The target is a bacterial transcriptional regulator of the Rrf2 family. Its binding site combines a largely helical patch with a loop bearing two arginines.

Target sequence: MENDKKNRLDQSILVSPNQTYKIPIMLYSKSAEYAIQAMIYLAEIRSEKPVMTSIIAKEYDIPYQFLAKIVQVLVKQRLIKATRGRTGGINLYRNAKDIYLHQIVDAIDGPPPDQDQCAIGLDLCSDDTPCPLHHNWKPIRNAIRKMLESENLKELANRVTEKRKLMTE

Starting design, a 71-residue minibinder: SAYEALMEQLLEEAEEKSLQELKGMMYDFFEAQLEATGDESPEAMEEMEDEVEASFEQFMIELEAEEAAAQ

Helices 2 and 3 of the binder covered target M52, S54, I55, Y64 and Q65, and presented acidic side chains to the loop's R84 and R86. All structures and binding outcomes here were computed by a model, not measured. Each variant was built on, and compared with, the current lead.

## Variant 1: L19->Y

L19->Y made predicted binding weaker. On helix 2, leucine had rested against target S54 and I55, and tyrosine also reached M52 and K58. However, binder F56 lost touch with S54 and binder E57 lost its hydrogen bond to Q65, suggesting that the ring disturbed helix 3's fit.

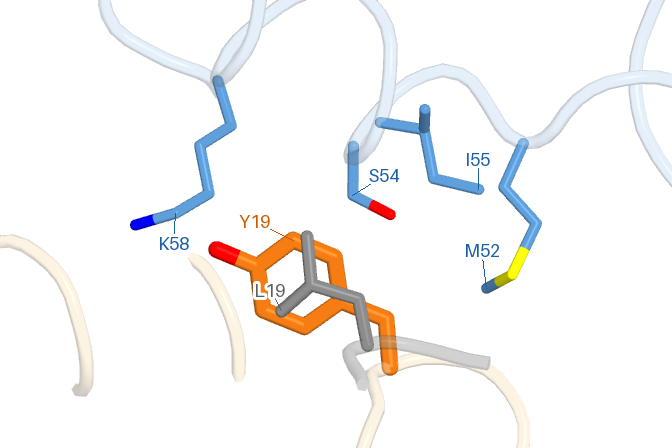
L19->Y beside target M52, S54, I55 and K58, with the old side chain gray, the new one orange and target residues blue. Only one of the repeated predictions is pictured each time, with dashes for its possible hydrogen bonds; the text goes by what most predictions agree on, which may be fewer bonds.

## Variant 2: G24->D and Y27->D

Against the target, G24->D with Y27->D made for a far worse predicted binder, with no reliable placement. Binder G24's backbone had hydrogen-bonded to target R86, while Y27 had covered G85 and R86 and bonded to G85's backbone. Aspartate probably could not replace that ring.

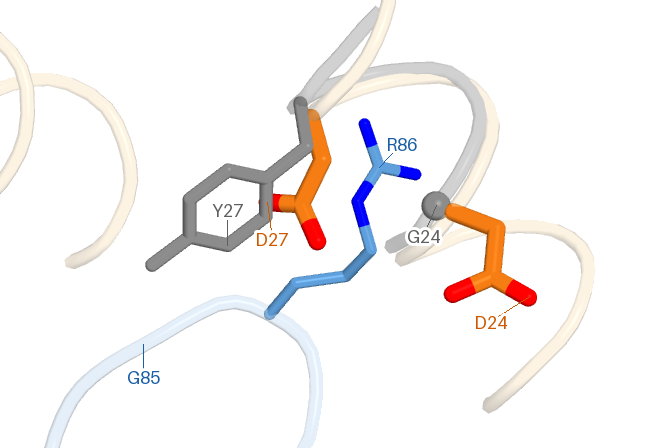
G24->D and Y27->D near target G85 and R86, with the variant overlaid on the earlier pose.

## Variant 3: G24->D

Taken on its own, G24->D appeared to favor binding in the model, and this variant became the current lead. Aspartate kept the backbone hydrogen bond to target R86 and added a salt bridge to its positive side chain. Binder Q20 and K23 also gained hydrogen bonds to the loop's backbone. This pointed to Y27->D as the problem in variant 2.

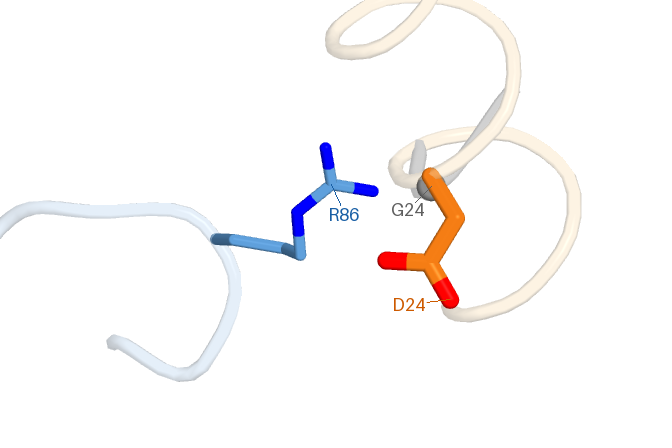
G24->D beside target R86.

## Variant 4: D28->Q and E67->V

D28->Q with E67->V made predicted binding much weaker. Binder D28 had formed a salt bridge with target R86, and E67 with K58. Neutral glutamine only grazed R86, and valine made no lasting contact. Either lost charge pair could have been responsible.

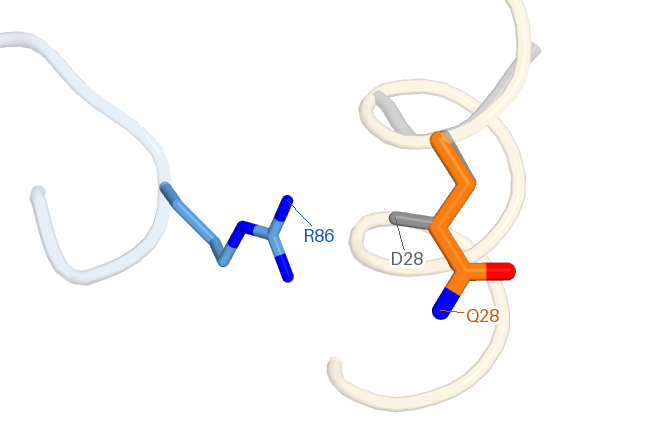
D28->Q beside target R86.

## Variant 5: D24->M

D24->M made for a worse binder in the prediction. Methionine still lay against target R86, but the salt bridge and backbone hydrogen bond disappeared, as did the bonds from binder Q20 and K23 to the loop. Nonpolar contact seemed a poor substitute for charge.

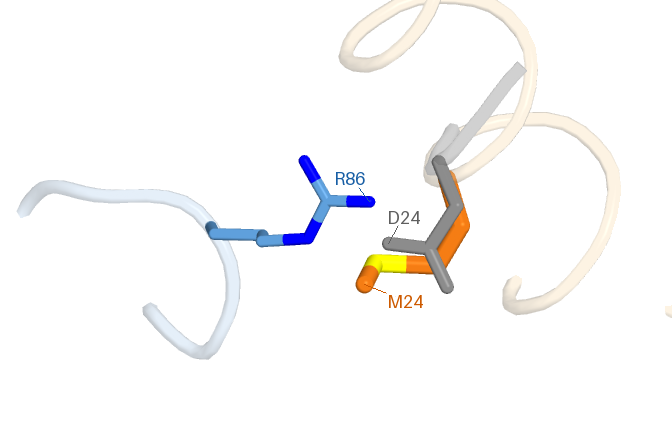
D24->M beside target R86.

## Variant 6: E64->K

By itself, E64->K appeared to strongly disfavor modelled binding. On helix 3, glutamate had nestled against target P63 and Y64 and hydrogen-bonded to the latter's backbone. Lysine gave this up for a salt bridge with target D61. A backbone NH needs an acceptor, which lysine cannot supply, and this may explain the loss.

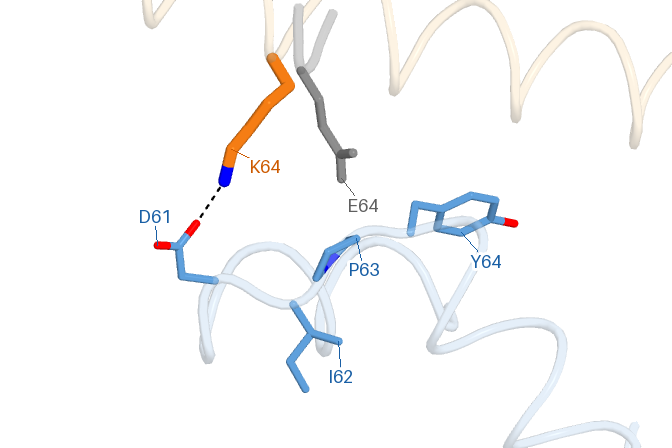
E64->K near target D61, I62, P63 and Y64.

## Variant 7: L19->I and D50->W

L19->I with D50->W made expected binding far weaker, and the binder's position became uncertain. In the current lead, L19 touched target S54, I55 and K58, while D50 paired with R84. Trading that acid for a bulky ring was a plausible cause, though isoleucine's different branching may also have mattered.

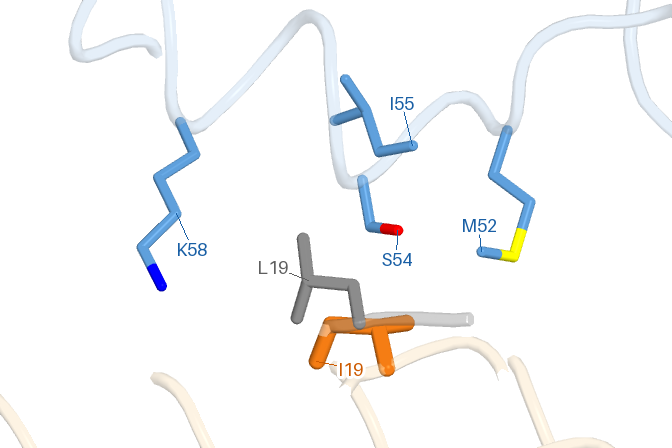
L19->I near target M52, S54, I55 and K58.

## Variant 8: D24->L and D28->Q

Against the target, D24->L with D28->Q made for a much worse computed binder, lacking any dependable docking arrangement. Both aspartates had formed salt bridges with target R86, so neutralizing them together probably loosened the hold on the loop.

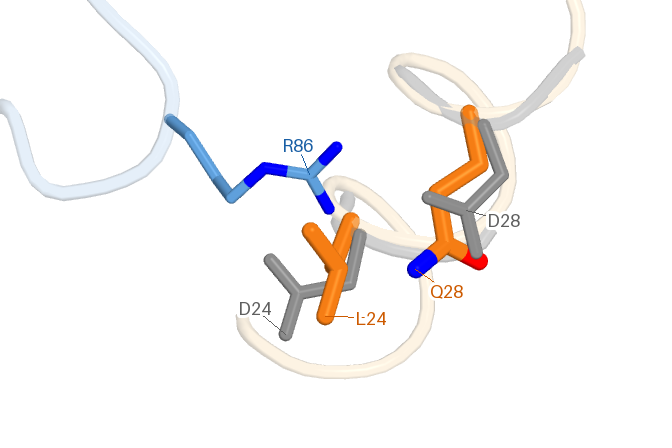
D24->L and D28->Q near target R86, with the variant superimposed on the earlier pose.

## Variant 9: L19->F and E46->D

Taken together, L19->F and E46->D appeared to favor predicted binding, and both joined G24->D in the current lead. Phenylalanine kept leucine's contacts and added target M52, a good nonpolar partner for a ring. Binder F56 also regained its contact with S54. Position 46, on helix 3, only brushed target R84 with either acid.

The contacts suggested phenylalanine as the contributor, but neither change was tested alone. Tyrosine had reached the same residues in variant 1, so its hydroxyl or the different background may have mattered.

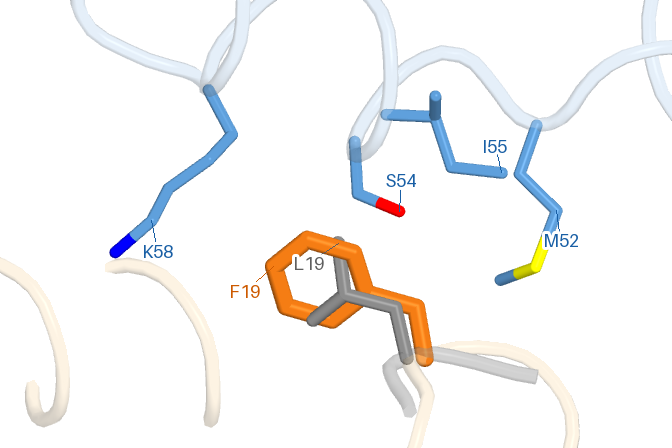
L19->F beside target M52, S54, I55 and K58.

## Variant 10: D24->L

D24->L made modelled binding weaker. Like methionine, leucine touched target R86 without the salt bridge or hydrogen bond. Binder K23 and Y27 also lost their bonds to R86's backbone, suggesting that aspartate helped hold the loop for its neighbors.

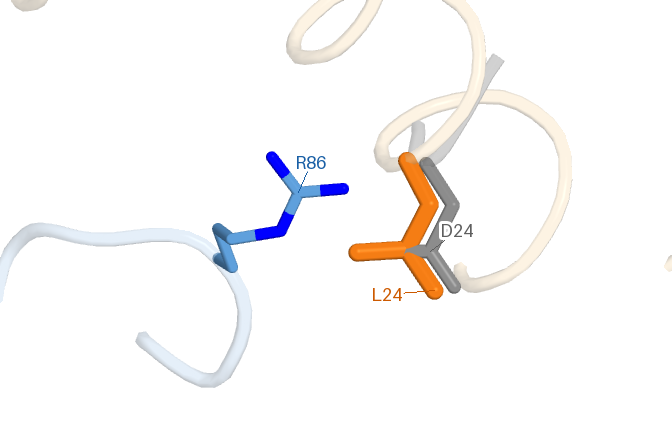
D24->L beside target R86.

## Variant 11: M60->I

M60->I made for a worse predicted binder. Both side chains, on helix 3, met target S54 and Y64, so the local contacts did not explain the result. Binder K23 and Y27 lost hydrogen bonds to the loop, perhaps because the stiffer, branched isoleucine shifted the binder.

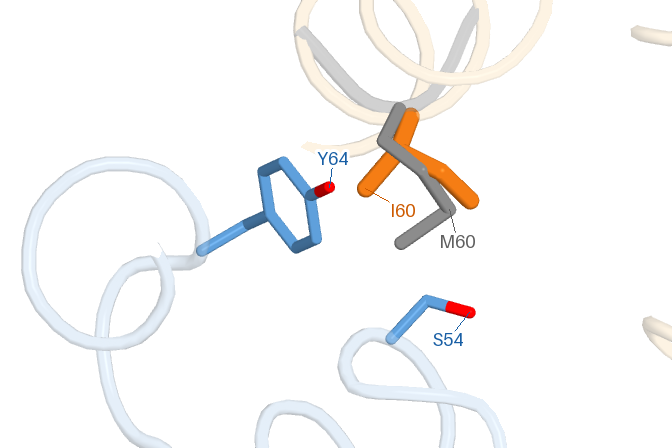
M60->I beside target S54 and Y64, with the old binder overlaid on the new pose.

## Variant 12: K23->N and E64->W

As a pair, K23->N and E64->W appeared to disfavor binding in the model. Binder K23 had hydrogen-bonded to the backbone of target G85, R86 and G88, whereas the shorter asparagine bonded only to R86. Tryptophan spread over target A57, D61, I62 and P63 but lost the bond to Y64. The wider coverage apparently did not offset the missing hydrogen bonds.

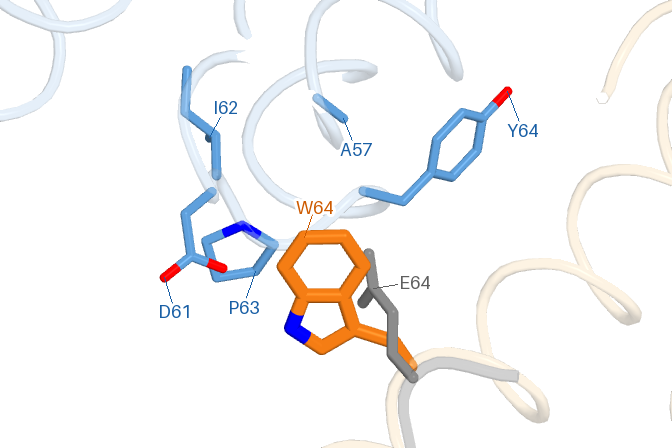
E64->W near target A57, D61, I62, P63 and Y64.

## Variant 13: F19->P and E64->D

F19->P with E64->D made predicted binding much weaker. Proline kept target M52 and I55 but lost S54 and K58, and may have distorted helix 2. Aspartate still touched target Y64 but seemed too short to bond to its backbone. New salt bridges to target R84 did not compensate.

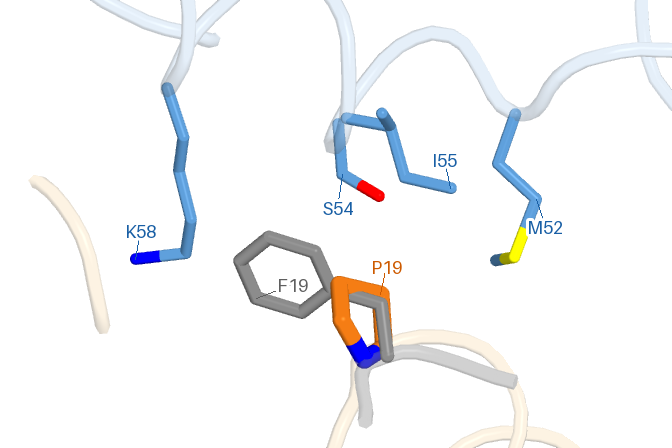
F19->P near target M52, S54, I55 and K58.

## Variant 14: D24->Y and E64->Y

Against the target, D24->Y with E64->Y made for a far worse modelled binder, which could not be placed reliably. The acids had engaged target R86 and the backbone of target Y64, so the change probably weakened both parts of the interface at once.

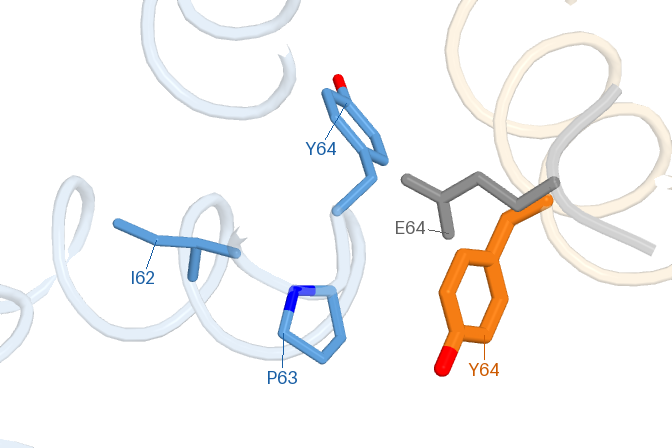
Binder E64->Y near target I62, P63 and Y64.

## Variant 15: D24->V and M60->Y

In combination, D24->V and M60->Y appeared to strongly disfavor computed binding, and no convincing complex emerged. Valine removed the charge facing target R86, while tyrosine may have crowded methionine's space beside target S54 and Y64.

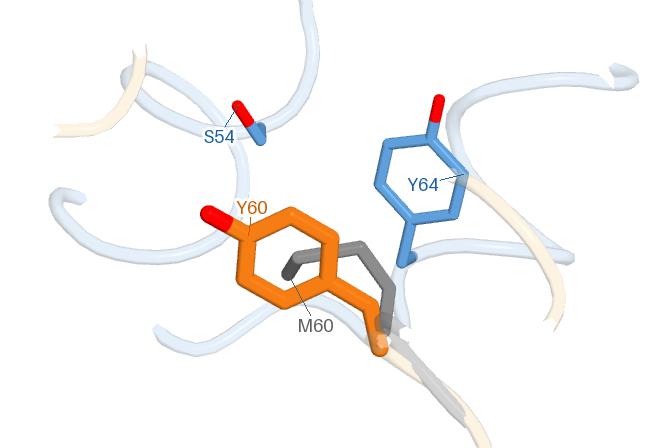
M60->Y near target S54 and Y64, with the variant laid over the earlier pose.

## Variant 16: D24->H

D24->H made predicted binding weaker. Histidine touched target R86 and hydrogen-bonded to its backbone, but formed no salt bridge, and binder K23 lost its grip on R86 and G88. Even with new salt bridges from binder D46 and E49 to R84, polarity seemed unable to replace negative charge here.

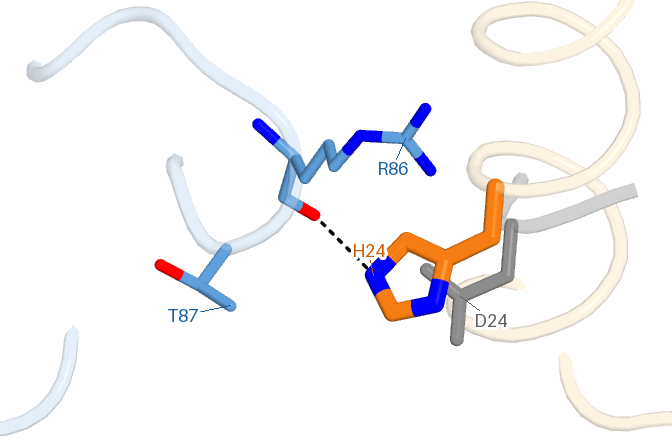
D24->H beside target R86 and T87.

## Variant 17: E31->Q and E49->W

E31->Q with E49->W made for a much worse binder in the prediction. Glutamine lost binder E31's salt bridge and scarcely reached target R86. Tryptophan kept E49's contact with target R84 and added G85, but binder K23 lost bonds to the loop. Lost charge, added bulk or both could have been responsible.

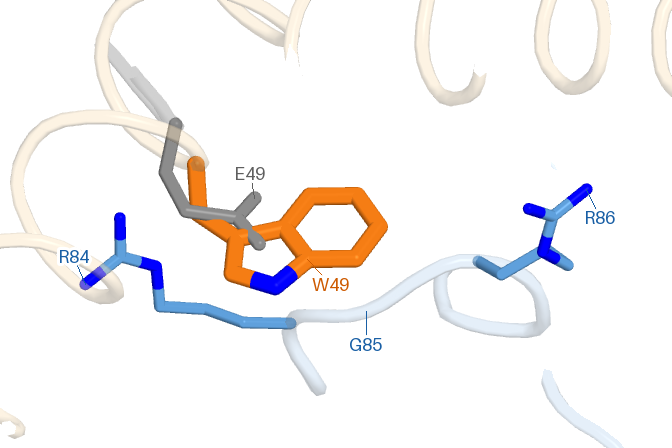
E49->W near target R84, G85 and R86.

## The resulting design

The best design overall was variant 9, carrying G24->D, L19->F and E46->D. It was predicted to bind far better than the start, with a confidently modelled interface.

Final sequence: SAYEALMEQLLEEAEEKSFQELKDMMYDFFEAQLEATGDESPEAMDEMEDEVEASFEQFMIELEAEEAAAQ

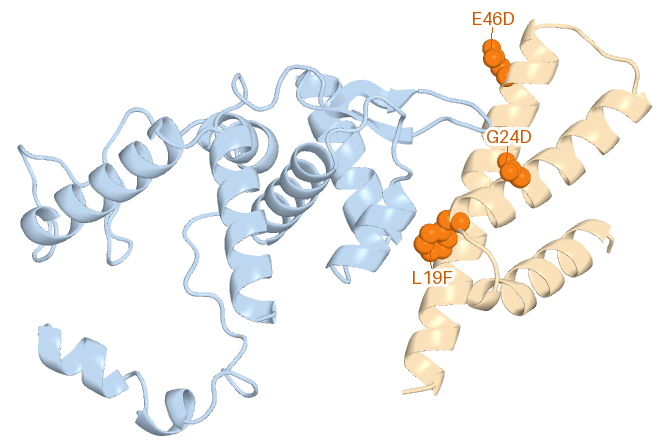
The final complex, with the target pale blue, the binder pale orange and side chains that differ from the start as orange spheres.

## What the target wants

The predictions favored acids around the target's arginines: binder D24, D28 and E31 at R86, and D50 and E53 at R84. The evidence was clearest for D24, which outperformed glycine, methionine, leucine and histidine. Alongside these, the long K23 and aromatic Y27 hydrogen-bonded to the loop's backbone.

On the helical patch, the model favored phenylalanine at binder position 19 (tested only with E46->D), flexible methionine at 60, and glutamate at 64 to reach the backbone of target Y64. Binder F56 against M52 and S54, E57 and I61 at Q65, and E67 at K58 completed the surface, though none was tested alone.

The predictions argued against neutralizing the acids facing R86, shortening K23, replacing Y27 with aspartate, or putting proline in helix 2. They also disfavored trading salt bridges and backbone hydrogen bonds for bulk, since touching more target residues did not by itself improve predicted binding.